The target was the ribonuclease VapC: MNGGTVIVIDASVAVKWVLDEEGSEAAFALRAQQLAAPELWFVEAASALWSTASRRQISAPEAEERLKLLRSSPVQSLPILDDLASALRIANELRHPIYNCLYIAAALRLDTEVITADRRFVVACKDHRTFKPRVKLLGA

The starting binder was a nanobody, numbered sequentially along its chain: QVQLQESGGGLVQPGGSLRLSCAASGSTIDVFLMGWYRQPPGKQREWVATIFSVDFIKYADSVKGRFAISRDNAKNTVYLQMNDLKPEDTAVYYCNATFQGLMSWGQGTQVTVSS

Here is the predicted structure of the unmutated complex.
Amino acid sequence: MNGGTVIVIDASVAVKWVLDEEGSEAAFALRAQQLAAPELWFVEAASALWSTASRRQISAPEAEERLKLLRSSPVQSLPILDDLASALRIANELRHPIYNCLYIAAALRLDTEVITADRRFVVACKDHRTFKPRVKLLGA
Amino acid sequence: QVQLQESGGGLVQPGGSLRLSCAASGSTIDVFLMGWYRQPPGKQREWVATIFSVDFIKYADSVKGRFAISRDNAKNTVYLQMNDLKPEDTAVYYCNATFQGLMSWGQGTQVTVSS
Repeated sequence: MNGGTVIVIDASVAVKWVLDEEGSEAAFALRAQQLAAPELWFVEAASALWSTASRRQISAPEAEERLKLLRSSPVQSLPILDDLASALRIANELRHPIYNCLYIAAALRLDTEVITADRRFVVACKDHRTFKPRVKLLGA
Repeated sequence: QVQLQESGGGLVQPGGSLRLSCAASGSTIDVFLMGWYRQPPGKQREWVATIFSVDFIKYADSVKGRFAISRDNAKNTVYLQMNDLKPEDTAVYYCNATFQGLMSWGQGTQVTVSS
């Protein structure tokens, strides 16, 4: 399995490595691939951990510990600035927030796909000829 | 950078047991997230188990209750105890180590469960 395709993921996938959620097996399977994400992914993962702790599904110290575990993740953080113009064009075309469109922009530049656990992100792309094949639901 | 070498694979009958070892060199493993994956014949590599500490161990559903992952940081080694083996457990088993974006794989060890 050496030298596999680079796959773009988002925070919704990465948090499944450190939380007990549906889809954790599929998320761990992706670690056999070379993984990348716009550097925003780590902030988004921290936000998800904070939200989980705010709902008392884990404690605040546990959220901090889980963030440390994510630092061991095999995700190459990609610079954002080179993709911003492309992300804005994509966001205008999809009428979708630019944050997710950064992931699409990175996937297009790397000639690969985004794997996400966020169904709304997948649905946003479902009717677009260019972007639909680039955004896949985890486990599909 | 850490180098990993698996051992302990072999041929076993259904219901049998094997213990896999993953010896690490070049770095201590105490800060690494360690895991086992397997690749069945003709299939994609699949996740088996992950350990960071005694308080953070995860297993794939197909192996829960039958497999136990452990680590011995003093020996710089990770183990996978496999009990009640089934034909579907036949695969090449790989050890994996990750830390801050660095990822290392062993060369694998073959486990064959035949009836």

All structures, and all verdicts on whether binding rose, fell or held steady, were computed rather than measured.

## Design 1: positions 33, 56 and 99

Changing binder Leu33 to Thr, Phe56 to Trp and Phe99 to Gly was predicted to strengthen binding greatly. Trp56 kept the old ring's contacts with target Val18 and Leu69 and also reached Arg66, plausibly because an indole covers more surface. Binder residues 33 and 99 only grazed the target before and after. No substitution could be credited alone, and all three entered the parent sequence, the best so far and the basis for further changes.

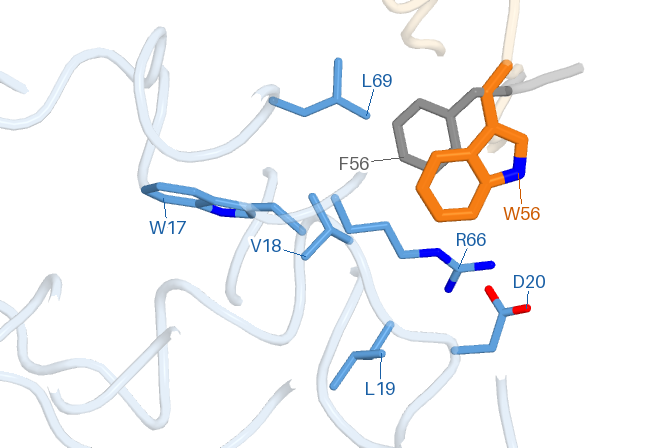
Phe56 to Trp, with the old side chain gray, the new one orange and target residues, including Val18, Arg66 and Leu69, blue. These views use one predicted model apiece and draw its polar contacts as dashes; a bond that most other predictions lack is treated as absent in the text.

## Design 2: positions 52 and 53

Phe52 to Tyr with Ser53 to Arg was expected to hurt badly, and was dropped. Phe52 had rested against the target's hydrophobic Val18, Phe28 and Leu69. Tyrosine kept only Leu69 and added a hydrogen bond to the backbone of target Trp17, perhaps poor compensation for the lost packing. Arg53 made only marginal contact.

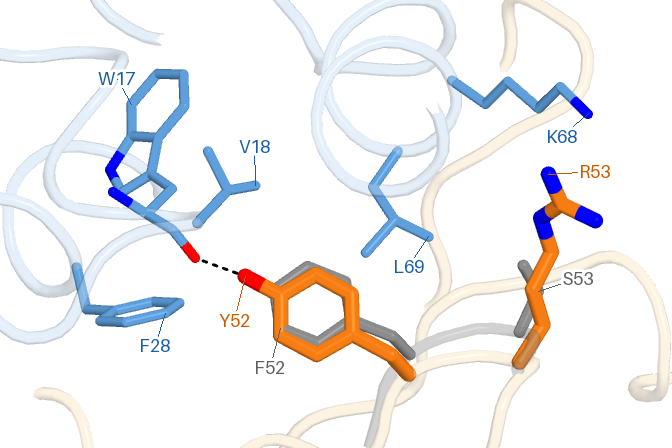
Phe52 to Tyr and Ser53 to Arg beside target Trp17, Val18, Phe28 and Leu69.

## Design 3: positions 98 and 103

Thr98 to Ala and Met103 to Gln were together predicted to be helpful, and joined the parent sequence. Both positions stayed against target Pro74. Alanine gave up a hydrogen bond to target Arg31, but the glutamine amide, a donor that methionine lacks, bonded to the backbone of target Arg31 and Gln33. Binder Tyr37 and Arg45 also gained packing against target Arg31 and Ala32, respectively, and binder Gly99 formed a backbone hydrogen bond with target Ser72, suggesting a closer overall fit.

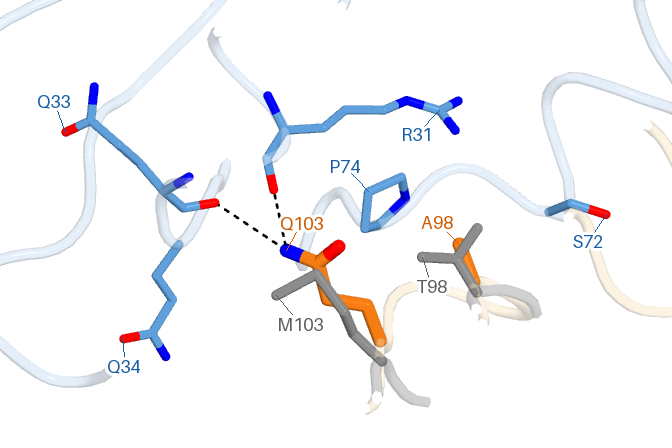
Met103 to Gln and Thr98 to Ala near target Arg31, Gln33 and Pro74.

## Design 4: positions 54 and 101

Val54 to Ile with Gly101 to Asp was predicted to be harmless but no real help, so the parent sequence stood. Isoleucine extended the contact with target Leu69 to Glu65, while aspartate preserved glycine's backbone hydrogen bond with target Ser73. Losses elsewhere, including binder Tyr37's packing against target Arg31 and Ala32, may have offset any gain.

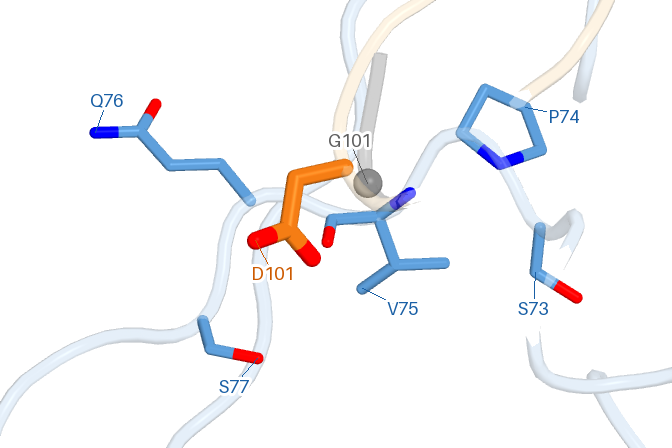
Gly101 to Asp alongside target Ser73 through Ser77.

## Design 5: positions 33 and 54

Returning Thr33 to Leu while changing Val54 to Phe was predicted to weaken binding sharply, and neither was kept. Valine had leaned on target Leu69, whereas phenylalanine found no stable partner, and binder Phe52 lost target Val18. The ring may have been too bulky for this edge of the hydrophobic patch. Binder residue 33 remained peripheral, though an effect there could not be excluded.

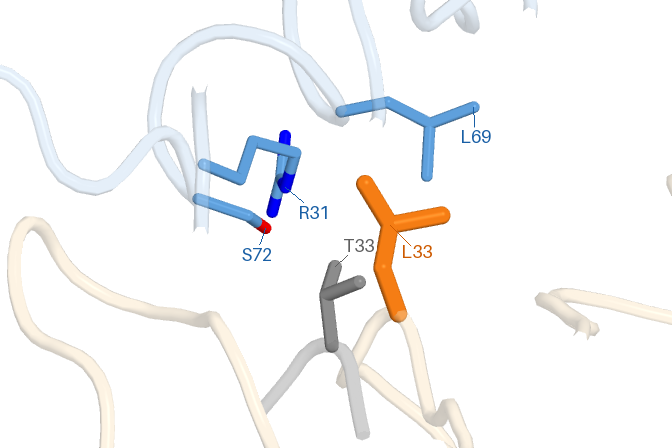
Thr33 to Leu near target Arg31, Leu69 and Ser72.

## Design 6: positions 52 and 101

The pairing of Phe52 to Tyr with Gly101 to Asn was expected to hurt, and was set aside. Tyrosine again traded target Val18 and Phe28 for a hydrogen bond to the Trp17 backbone. Asparagine bonded to the backbone of target Arg71 and Ser73, while its own backbone switched partners from Ser73 to Ser72. These new polar contacts apparently did not repay what was lost.

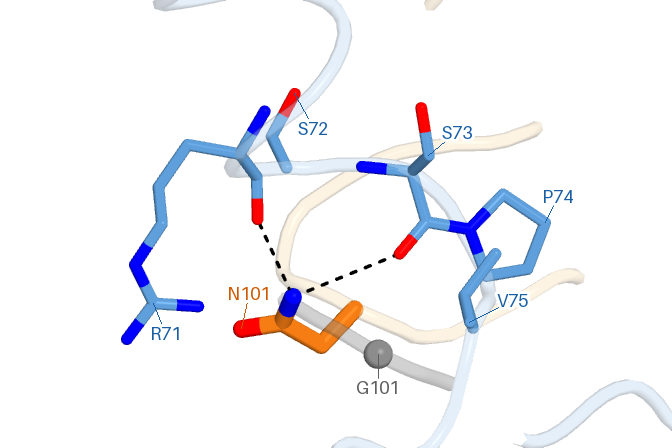
Gly101 to Asn beside target Arg71, Ser72 and Ser73.

## Design 7: positions 56 and 98

With Trp56 to Phe and Ala98 to Leu, binding was predicted to weaken greatly, leaving the parent sequence unchanged. Phenylalanine touched the same target residues as tryptophan, though presumably over less area. Leucine spread from target Pro74 to Ser72 and Ser73, yet binder Tyr37 and Arg45 lost their packing on the target helix bearing Arg31 and Ala32. A larger residue 98 may have propped the surfaces apart.

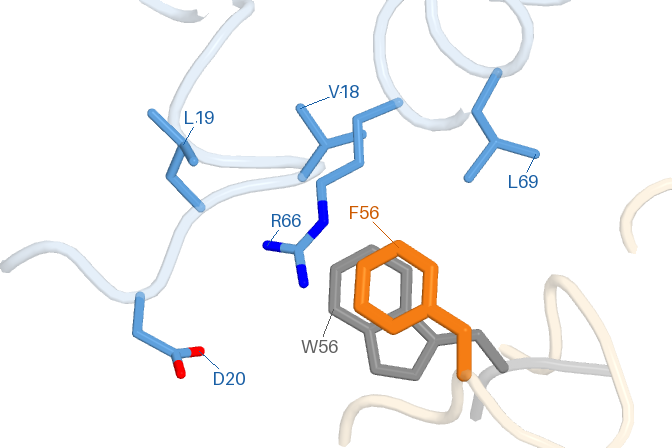
Trp56 to Phe against target Val18, Arg66 and Leu69.

## Design 8: positions 98 and 101

Ala98 to His plus Gly101 to Tyr was predicted to be very harmful, and was discarded. Histidine reached target Arg31 as well as Pro74. Tyrosine lay against target Gln76 but forfeited the backbone bond with Ser73. Farther away, binder Arg45 and Phe52 lost target Ala32 and Val18, respectively, as though extra bulk in the CDR3 loop had shifted the whole binder.

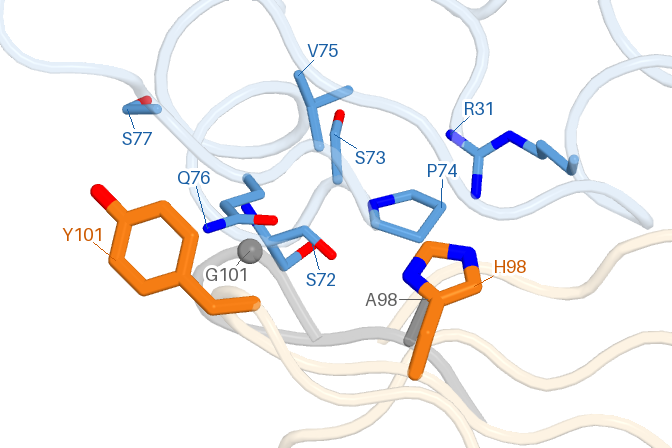
Gly101 to Tyr and Ala98 to His near target Arg31, Ser73, Pro74 and Gln76.

## Design 9: positions 52, 100 and 102

Phe52 to Val, Gln100 to Phe and Leu102 to Lys were expected to hurt severely, and none was retained. The shorter Val52 still met target Phe28 and Leu69 but not Val18, and binder Val54 and Trp56 both lost target Leu69. Since binder residues 100 and 102 hardly engaged the target in either form, disrupted hydrophobic packing seemed the likeliest cause.

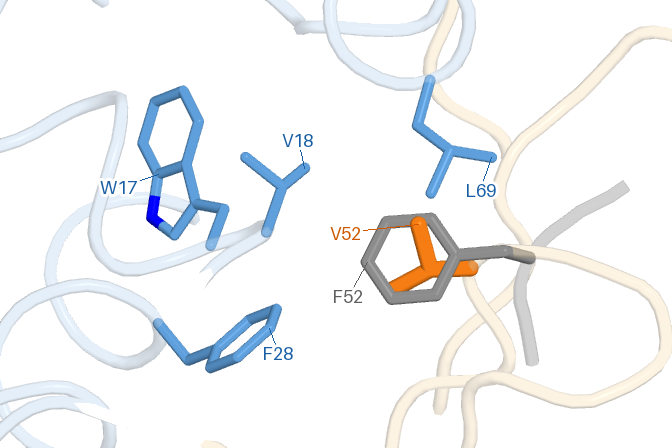
Phe52 to Val among target Trp17, Val18, Phe28 and Leu69.

## Design 10: positions 100 and 102

Changing Gln100 to Glu and Leu102 to Ser was predicted to strengthen binding, giving a new parent sequence. Where glutamine had only brushed the target, glutamate lay along target Arg71 and formed a salt bridge with it. Binder residue 102 stayed at the fringe, near target Ser73 and Pro74, where a small polar group may have suited better than a little-used hydrophobic one. Either substitution could have contributed.

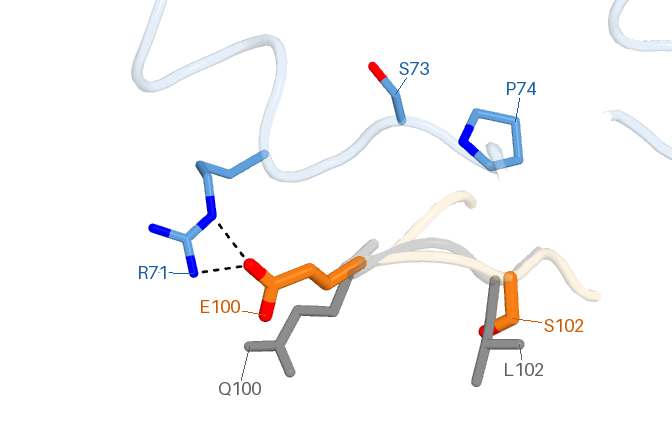
Gln100 to Glu and Leu102 to Ser beside target Arg71, Ser73 and Pro74.

## Design 11: positions 31 and 58

Val31 to Leu with Lys58 to Arg was predicted to be neutral, and was not adopted. Binder residue 31 kept its backbone hydrogen bond to target Ser72. Arginine preserved lysine's salt bridge with target Asp20 and contact with Phe28, adding hydrogen bonds to target Ser24 and the Trp17 backbone. The contacts did not explain why this richer network brought no gain.

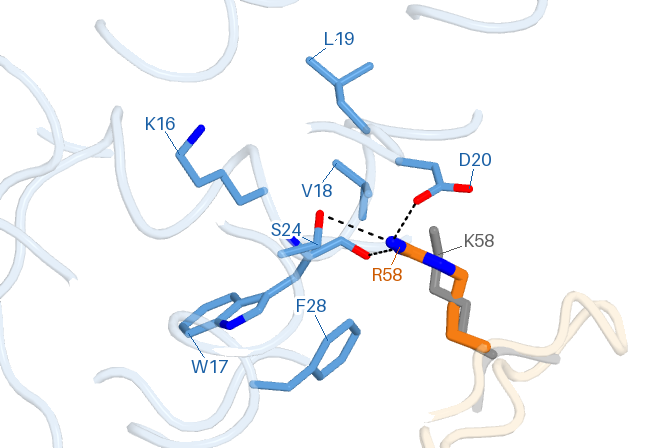
Lys58 to Arg near target Trp17, Asp20, Ser24 and Phe28.

## Design 12: positions 100 and 102

Reverting Glu100 to Gln alongside Ser102 to Asp was expected to make little difference, and the parent sequence stayed. Glutamine lost the salt bridge but still lay against target Arg71, and aspartate scarcely touched the target. Either the bridge mattered little, or the negative charge moved to position 102 made up for it.

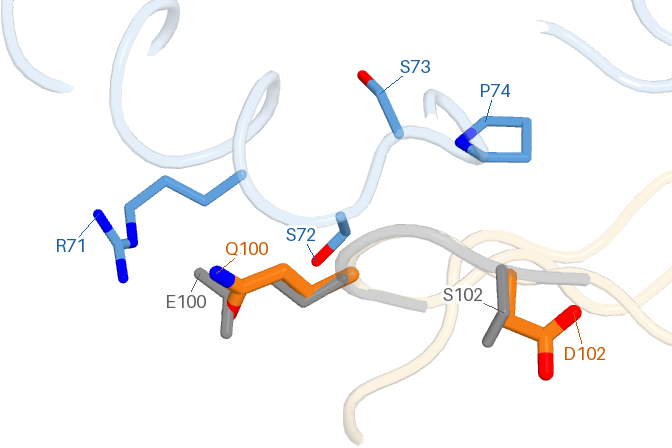
Glu100 to Gln and Ser102 to Asp alongside target Arg71 through Pro74.

## Design 13: positions 99, 100 and 101

Gly99 to Ala, Glu100 to Asp and Gly101 to Leu were predicted to weaken binding, and were left behind. Aspartate, one carbon shorter than glutamate, lost both the packing and the salt bridge with target Arg71. Leucine lost the backbone bond with target Ser73 without gaining a firm contact, and alanine stayed peripheral. Removing both glycines may also have restricted the loop's shape.

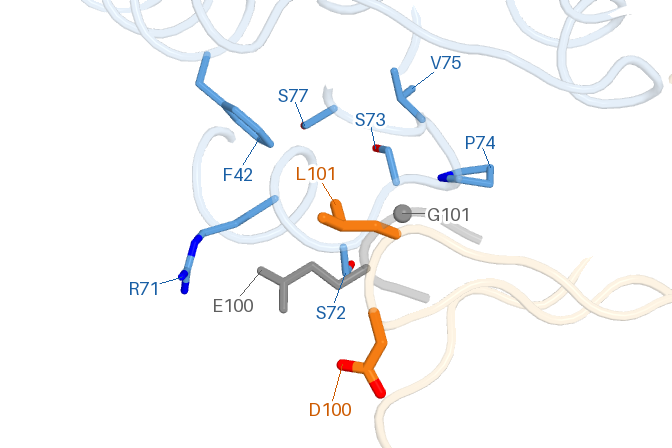
Gly101 to Leu and Glu100 to Asp near target Arg71, Ser72 and Ser73.

## Design 14: positions 99 and 101

Combining Gly99 to Tyr with Gly101 to Ile was predicted to be highly harmful, so the parent sequence held. Tyrosine found almost nothing to touch, and isoleucine exchanged the backbone bond with target Ser73 for contact with Val75. The unchanged binder Glu100 between them lost its hold on target Arg71, suggesting that the loop had been distorted.

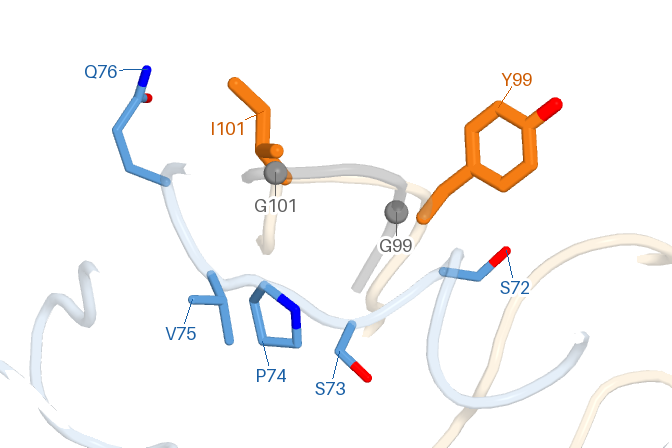
Gly101 to Ile and Gly99 to Tyr beside target Ser72, Ser73 and Val75.

## Design 15: positions 52, 99 and 102

Phe52 to Arg, Gly99 to His and Ser102 to Asn were expected to hurt a great deal, and were rejected. Arginine kept target Leu69 but lost Val18, while binder Val54 came away from target Leu69. Placing a charge on this nonpolar patch was probably costly. The other substitutions remained at the margin, although histidine could have altered the loop.

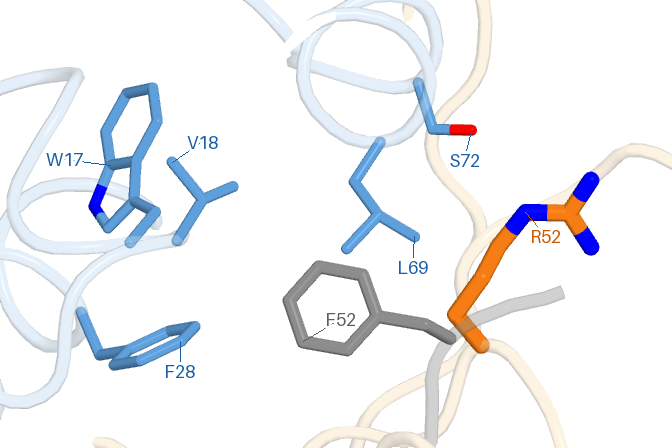
Phe52 to Arg among target Val18, Phe28 and Leu69.

## Design 16: positions 50 and 100

After Thr50 to Ile and Glu100 to Tyr, binding was predicted to weaken, and neither went forward. Isoleucine touched target Arg31 as well as Phe28, but binder Tyr37 and Gln103 lost their hydrogen bonds to the backbone of that helix, possibly through crowding. Tyr100 stayed against target Arg71 and bonded to its backbone, but could not form the salt bridge.

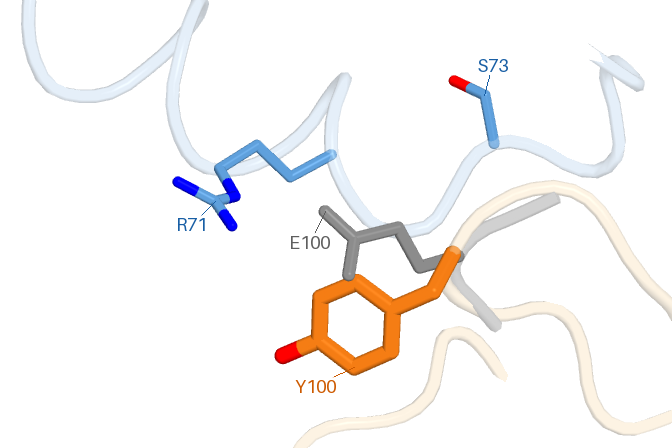
Glu100 to Tyr beside target Arg71 and Ser73.

## Design 17: positions 50 and 102

Thr50 to Trp with Ser102 to Lys was predicted to weaken binding markedly, and was not kept. Like threonine, tryptophan met target Phe28, but binder Tyr37 lost its hydrogen bond to that residue's backbone. Binder Phe52 and Val54 also lost target Val18 and Leu69, respectively. With lysine making little contact, excess bulk at position 50 was a plausible explanation.

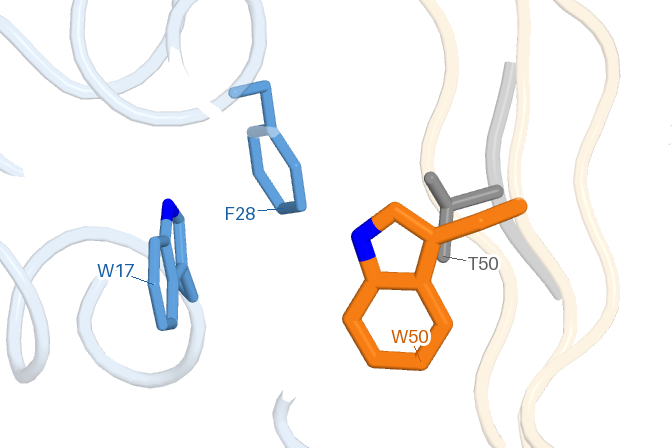
Thr50 to Trp near target Trp17 and Phe28.

## Design 18: positions 100, 101 and 103

Glu100 to Pro, Gly101 to Ile and Gln103 to Asn were predicted to be harmful, and the parent sequence remained. Proline touched target Ser72 in place of the pairing with Arg71, and isoleucine lost the backbone bond with target Ser73. Asparagine kept target Pro74 and the bond to Arg31, but seemed too short to reach Gln33 as well.

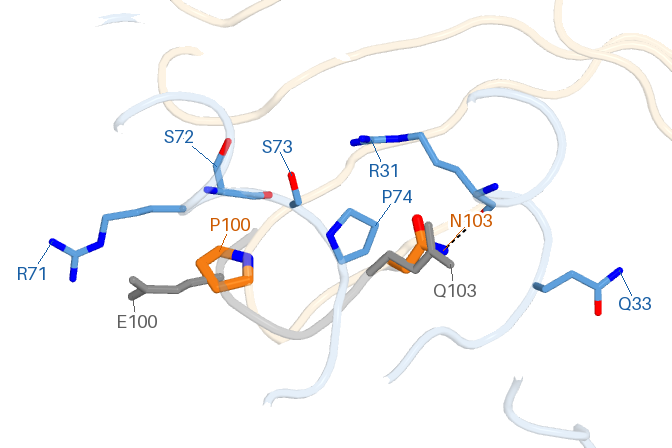
Gln103 to Asn and Glu100 to Pro near target Arg31, Gln33, Arg71 and Ser72.

## What the predictions favor

Design 10 was the best overall and was predicted to bind far more strongly than the starting nanobody. It carried Leu33 to Thr, Phe56 to Trp, Thr98 to Ala, Phe99 to Gly, Gln100 to Glu, Leu102 to Ser and Met103 to Gln.

Its sequence was: QVQLQESGGGLVQPGGSLRLSCAASGSTIDVFTMGWYRQPPGKQREWVATIFSVDWIKYADSVKGRFAISRDNAKNTVYLQMNDLKPEDTAVYYCNAAGEGSQSWGQGTQVTVSS

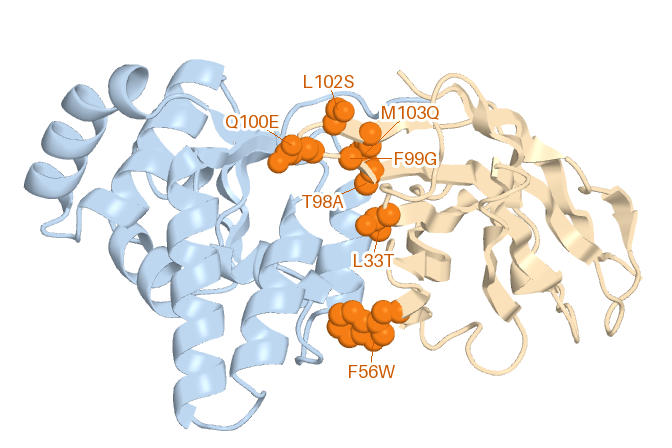
The final complex, with the target pale blue, the binder pale orange and side chains that differ from the start as orange spheres.

Because substitutions always came in groups, preferences at single positions are inferences. On the target's hydrophobic patch around Val18 and Leu69, the predictions favor binder Phe52, Val54 and Trp56. Against the target helix bearing Phe28, they favor a compact Thr50, which leaves binder Tyr37 its hydrogen bond. Either Lys or Arg at binder position 58 can pair with target Asp20.

In CDR3, the predictions favor a small Ala98 against target Pro74, glycine at 99, and Gln103 reaching the backbone of target Arg31 and Gln33. They also favor a residue 101 that keeps the backbone-to-backbone bond with target Ser73, as Gly and Asp did. Glu100 against target Arg71 with Ser102 did about as well as Gln100 with Asp102.

The predictions disfavor replacing Phe52 with a more polar, charged or shorter residue, and adding bulk at binder positions 50, 98, 99 or 101. A new contact seldom improved predicted binding when it came at the expense of hydrophobic packing around target Val18 and Leu69 or the backbone pairing with target Ser73.